Changing a minibinder against 6-carboxy-5,6,7,8-tetrahydropterin synthase

The target is 6-carboxy-5,6,7,8-tetrahydropterin synthase from Vampirovibrio.

Target sequence: MIKTDIMFEVMVEKHFASAHHLLNYKGKCENPHGHNYVVQVWAKGETLDKANIAYDFSNLKDALKVVVDDLDHCDLNEHRDFKGESPSAEFIARYIYQQIKPDVPGLFKTVVYETPTQCAVYYE

Starting binder: GPLANLSPAERQAFSERLAPVLRPALALLAERLGEEGRRRVSTQAFLVKARRYIQRNPDEGVNYDDPEQVADFLREHYEEIARQ

Predicted complex (target, then binder):
């Protein structure tokens, strides 16, 4: 396909919860502390195929699911890929991008919402 | 070994080096599997799982520029990769 001036962007979204279990200072279990993250990954397509599709949502969603499932219900401070790192929304956004991009060439950004109104965006 | 102790930049470069090799390697693996296995290794999910498995569990004796050697590695670790 010859490149055109028209670009299409597609997005898929998944949620995950990171949970932190704190030891009670008096020997009693405390409620977990956690964040409910919303993750979006965005991909570009330059052309439409015969079905008027610029990018396959299923492939994008499947790739995101593999990475997000590995983070879900996990203490991110103890996750092997986050050990020694602060798991900020920025770090998480870059991490997810880097874990997916090699297998999804059209991927161009990752958005991570730490709360409904606060997000970090990573793109290259 | 050296692959187990890569810096972040080196790890990213290794990941990018794997990208063009993985699809050919999975095609070779698919030829060696039954119908269920062939369907599984053809998915986007399995592609991502395979790359992540290699990054986490590199075998220093494998030439990761050679799709045949990567296919052999993936076959040896097939069940572990599928369980991710």
């Amino acid at each position: 396909m010859i490149k055109t001036d028209i670009m299409f962007e597609v997005m898929v979204e998944k949620h995950f919860a990171s949970a932190h279990h704190l030891l009670n200072y008096k020997g009693k279990c405390e409620n977990p502390h956690g964040h409910n993250y919303v993750v979006q990954v965005w991909a570009k397509g330059e052309t439409l195929d015969k079905a008027n599709i610029a990018y396959d949502f299923s492939n994008l969603k499947d790739a995101l699911k593999v990475v997000v499932d590995d983070l879900d219900h996990c203490d991110l401070n103890e996750h092997r890929d986050f050990k020694g790192e602060s798991p900020s929304a920025e770090f998480i956004a870059r991490y997810i991008y880097q874990q997916i991009k090699p297998d999804v060439p059209g991927l161009f950004k990752t958005v991570v919402y730490e709360t409904p109104t606060q997000c970090a965006v990573y793109y290259e | 070994g050296p692959l187990a102790n890569l810096s972040p930049a080196e790890r990213q470069a290794f990941s990018e080096r794997l990208a063009p090799v993985l699809r050919p390697a999975l095609a070779l693996l698919a030829e060696r599997l039954g119908e269920e296995g062939r369907r599984r290794v053809s998915t986007q999910a399995f592609l991502v799982k395979a790359r992540r498995y290699i990054q986490r569990n590199p075998d220093e004796g494998v030439n990761y520029d050679d799709p045949e050697q990567v296919a052999d590695f993936l076959r040896e670790h097939y069940e572990e990769i599928a369980r991710q």

All structures and binding outcomes here are a model's predictions, scored by computer rather than measured.

1. What do Q12N and A19D do in the binder's first helix? Predicted affinity decreases. Gln12 rests against target Gln98 and Ala19 against target Pro102, whereas the shorter Asn12 has no lasting partner and the charged Asp19 only grazes the proline. Binder Gln44 and Arg51 also lose contacts. Either change could be responsible, and the starting design remains the current lead.

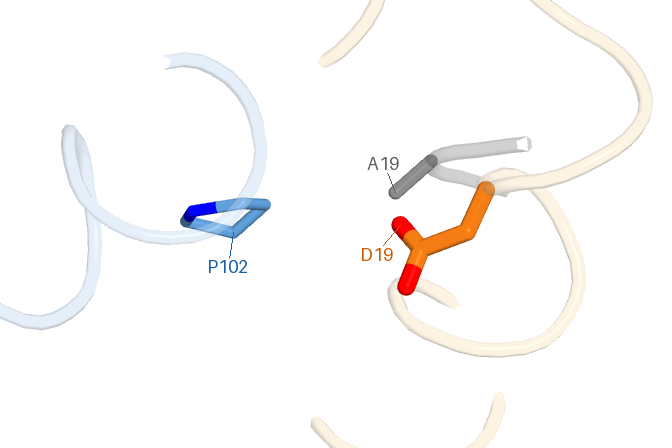
A19D is shown near target Pro102, with the old side chain gray, the new one orange and the target residue blue. Only one of the repeated predictions is pictured each time, with dashes for its possible hydrogen bonds; the discussion ignores those that don't recur across predictions.

2. Does S42N, in the second helix, make a difference? Predicted affinity is essentially unchanged. Neither serine nor asparagine steadily engages the target here. Only changes that prove superior by the score carry forward, so Ser42 stays.

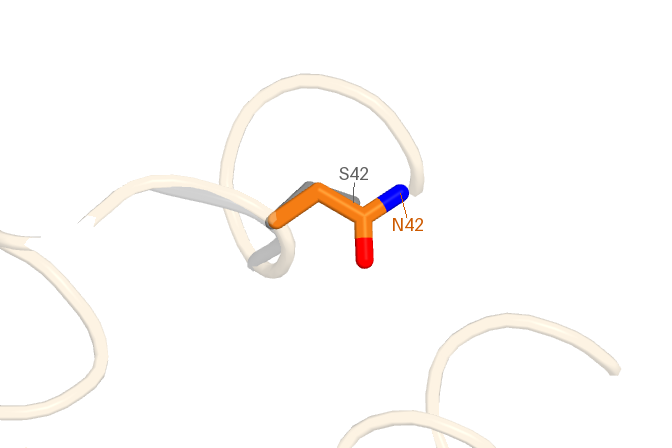
S42N is shown, with no target residue near enough to draw.

3. How do R51S and R52Q fare in the third helix? The variant is far inferior by the score. In the current lead, Arg51 forms a salt bridge with target Asp103 and Arg52 with target Asp70, and both hydrogen-bond to target Gln99. The variant cannot be placed reliably on the target, plausibly because shorter, neutral side chains cannot replace those charge pairs.

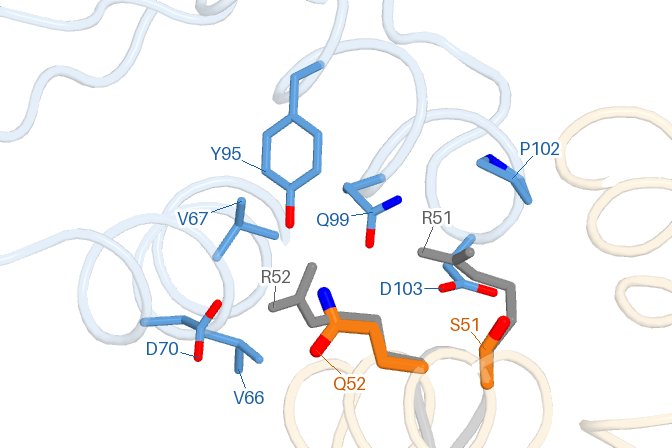
R51S and R52Q are overlaid on the earlier pose near target Asp70, Gln99 and Asp103.

4. What follows from L22F with V48L? Predicted affinity decreases sharply. Leu48 meets target Ala63, Val66 and Asp103 just as valine does, and binder position 22 still only brushes that aspartate. However, binder Ala19 leaves target Pro102, and binder Arg51 loses its hydrogen bond to the target's Gln99 backbone. Extra bulk at either changed site may shift the helices.

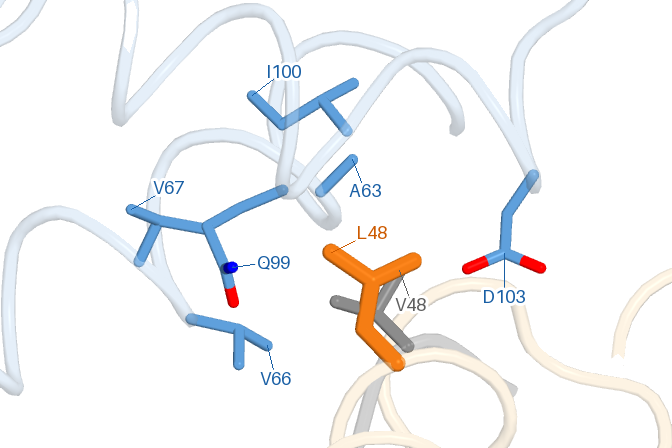
V48L is shown beside target Ala63, Val66 and Asp103.

5. What if L22F is paired with R56P? This design is far inferior by the score, and its placement is uncertain. Arg56 forms salt bridges with target Asp70 and Asp81. Proline removes that charge and tends to disrupt helices, although its effect cannot be separated from that of Phe22.

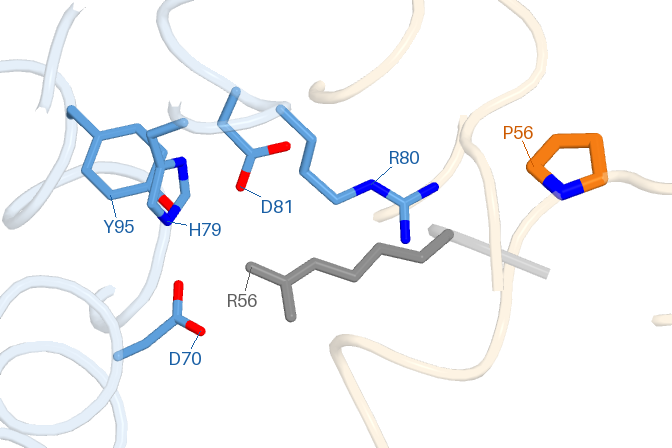
R56P is overlaid on the earlier pose near target Asp70, Arg80 and Asp81.

6. How does the binder respond to R51I and R52L? Predicted affinity decreases steeply, and no dependable arrangement emerges. The arginines lie against target Pro102 and Val67, which hydrophobic residues could in principle cover too. Isoleucine and leucine, though, offer no charge to the neighbouring target aspartates, suggesting that packing alone is insufficient.

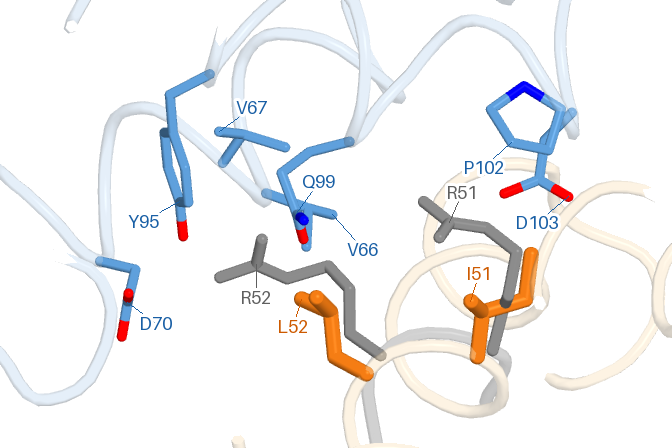
R51I and R52L are overlaid on the earlier pose near target Val67, Asp70, Pro102 and Asp103.

7. Where do R52Q and R56M take the design? It becomes far inferior by the score. Both arginines pair with target Asp70, and Arg56 also reaches target Asp81. Glutamine and methionine keep some length but no charge, which may be why the modelled complex is no longer trustworthy.

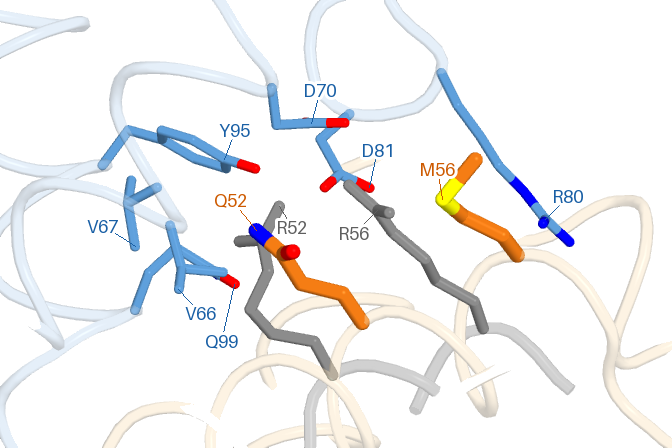
R52Q and R56M are shown with target Asp70, Asp81 and Gln99.

8. What does K49V do by itself? It brings a large decrease in predicted affinity. Lys49 leans on target Val66 without forming a salt bridge, while the variant has no reliable placement. Short, branched valine may lack the reach or suit the helix poorly, and losing a positive charge near an acidic surface could also matter.

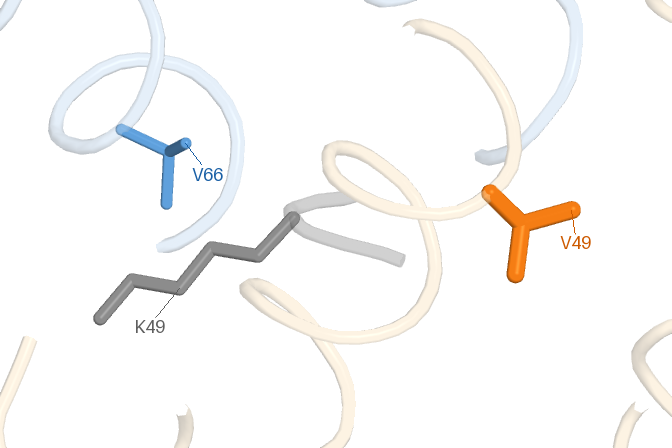
K49V is overlaid on the earlier pose beside target Val66.

9. And V48Y, one position earlier? The result is far inferior by the score. Val48 sits among target Ala63, Val66 and Asp103. With tyrosine, the binder's position becomes doubtful, probably because the ring is too large for that space.

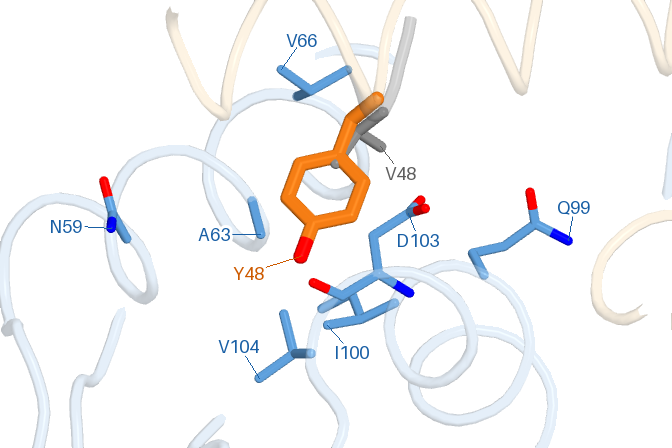
V48Y is shown among target Ala63, Val66, Ile100 and Asp103.

10. Does E35G alter the prediction? The design is about level by the score. This second-helix position has no persistent target contact as either glutamate or glycine. The starting design is still the current lead.

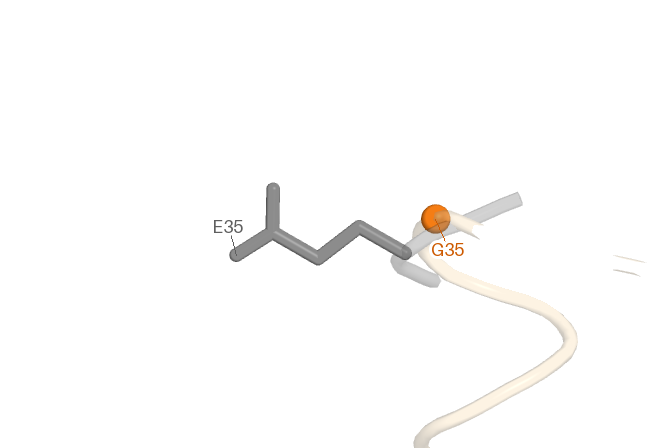
E35G is shown, with no target residue within drawing range.

11. What comes of A4D with Q44L? Predicted affinity increases, and both changes enter the current lead. Gln44 hydrogen-bonds to the target's Asp103 backbone. Leu44 gives that up, keeps contact with target Asn59 and Ala63, and adds packing against target Asp103 and Val104. Binder Arg23 now bonds to that backbone and binder Ala45 meets target Asp62, though binder Val48 leaves target Ala63. A better hydrophobic fit is plausible, since loop position 4 has no steady target partner, but this round isolates neither change.

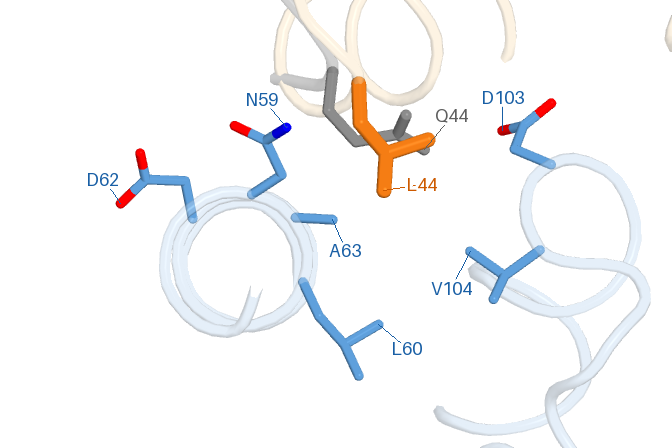
Q44L is shown with target Asn59, Ala63, Asp103 and Val104.

12. How do L44N and L47W compare with the current lead? They are inferior by the score. Asn44 gains hydrogen bonds to target Asn59 and the target's Asp103 backbone but loses contact with target Ala63. Trp47 lies against target Asp103 as leucine does, while binder Ala19 and Arg23 lose their contacts. The new polar bonds may not repay the lost packing, or the bulky tryptophan may displace the first helix.

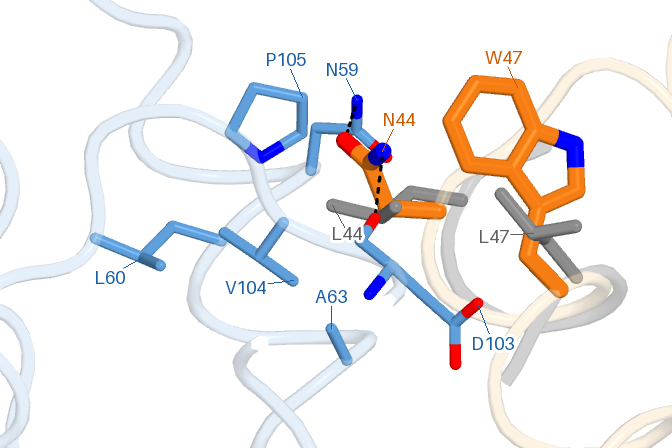
L44N and L47W are shown near target Asn59, Asp103 and Val104.

13. What happens with L44Q and R56K? Predicted affinity decreases greatly. Gln44 recovers its bond to the target backbone but lacks leucine's packing against target Ala63 and Val104, and binder Ala45 parts from target Asp62. Lys56 keeps the salt bridge to target Asp70 but not the one to target Asp81, perhaps because arginine's broader tip is better at spanning both. Either change may contribute.

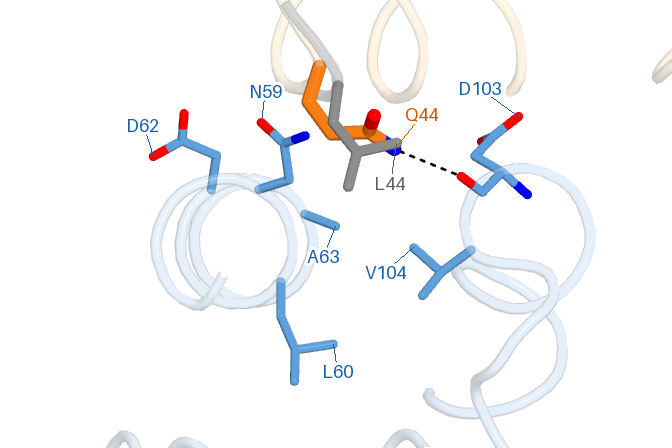
L44Q is shown beside target Asn59, Ala63, Asp103 and Val104.

14. What is the effect of F14L with L47I? Predicted affinity stays about the same, so neither is kept. Binder position 14 has no steady target contact either way, and Ile47 preserves leucine's contact with target Asp103. Binder Ala19 slips off target Pro102 with no evident net cost.

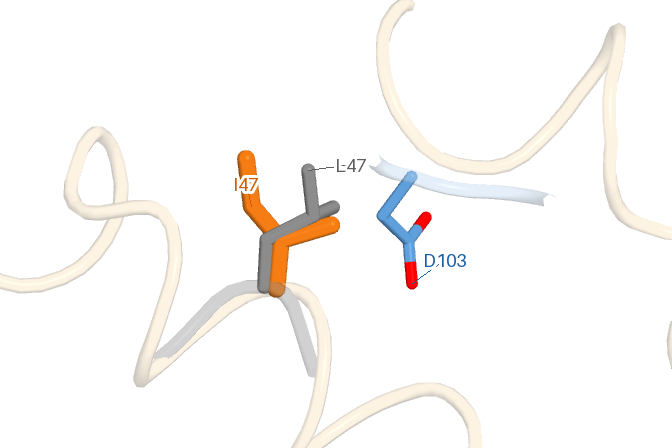
L47I is shown next to target Asp103.

15. How does K49R perform? It roughly ties the current lead by the score, and Lys49 stays. Arginine rests on target Val66 as lysine does. Together with round 8, this suggests that the position suits a long, positively charged side chain.

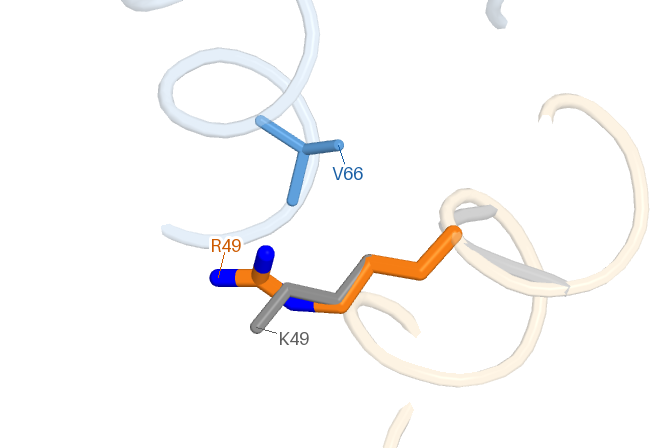
K49R is shown next to target Val66.

16. What does Q55V bring? The design is superior by the score and becomes the current lead. Gln55 only skims target Gln99, and Val55 makes no lasting target contact, so the contacts do not explain the gain.

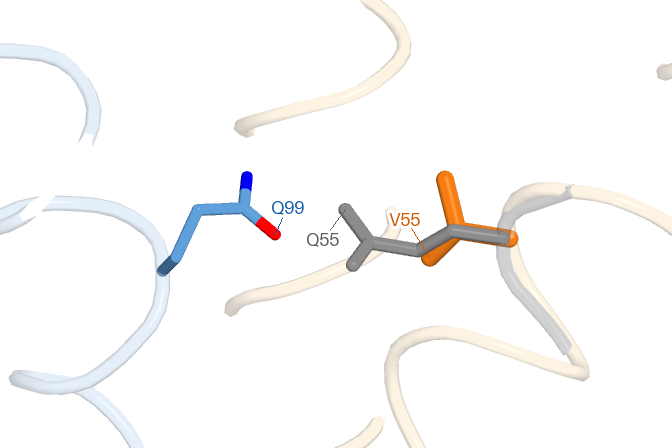
Q55V is shown with target Gln99.

17. What about V48T? Predicted affinity decreases. Threonine is close to valine in size and still touches target Val66, but it trades packing against target Asp103 for a hydrogen bond. That bond may not offset the cost of placing a hydroxyl in a partly hydrophobic site.

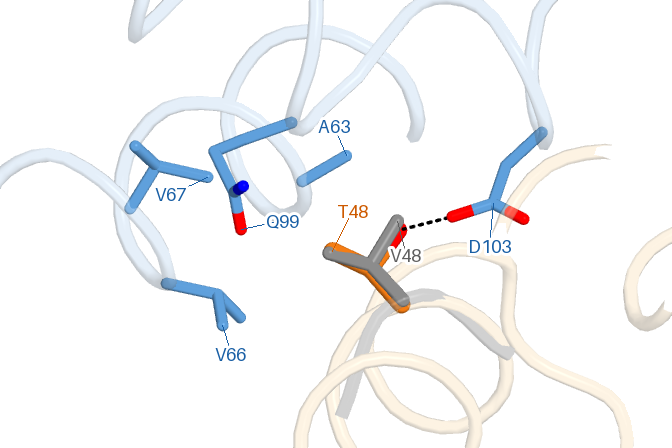
V48T is shown near target Ala63, Val66 and Asp103.

18. How does R51K turn out? It is far inferior by the score. Arg51 combines a salt bridge to target Asp103, a hydrogen bond to the target's Gln99 backbone and packing against target Pro102. Lysine keeps the charge yet yields no convincing complex, suggesting that arginine's reach and hydrogen-bonding geometry matter too.

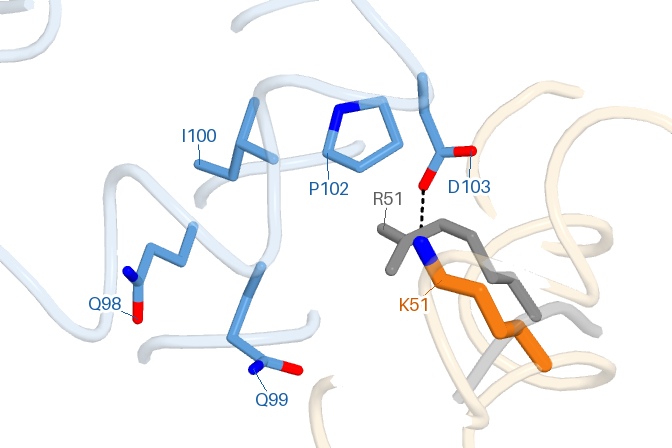
R51K is shown with target Gln99, Pro102 and Asp103.

The best design overall comes from round 16. It carries A4D, Q44L and Q55V, is far superior to the start by the score, and has a confidently predicted interface.

Final binder: GPLDNLSPAERQAFSERLAPVLRPALALLAERLGEEGRRRVSTLAFLVKARRYIVRNPDEGVNYDDPEQVADFLREHYEEIARQ

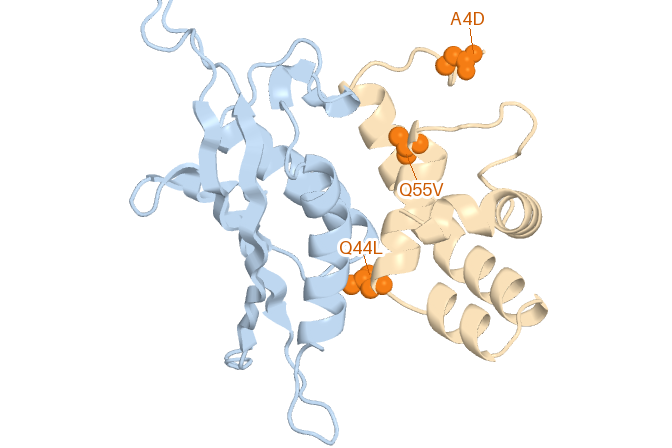
The whole final complex shows the target in pale blue and the binder in pale orange, with side chains that differ from the start as orange spheres.

Against this target, the predictions favor a third helix that combines arginines with a closely fitted hydrophobic patch. Binder Arg51 pairs with target Asp103, Arg52 with target Asp70, and Arg56 with target Asp70 and Asp81, while Arg52 also hydrogen-bonds to target Tyr95 and Gln99. The case for arginine is clearest at 51, since 52 and 56 change only alongside other positions.

Elsewhere on that binder helix, the predictions favor leucine at 44 (introduced together with Asp4), a small nonpolar valine at 48, leucine or isoleucine at 47, and lysine or arginine at 49. Valine at 55 helps for reasons that remain unclear. From the first helix, binder Gln12, Ala19 and Arg23 add contacts with target Gln98, Pro102 and Asp103.

The predictions argue against neutral replacements for these arginines, lysine at 51, a bulky or polar residue at 48, and valine at 49. Neither a preserved charge nor an added hydrogen bond guarantees that predicted affinity holds.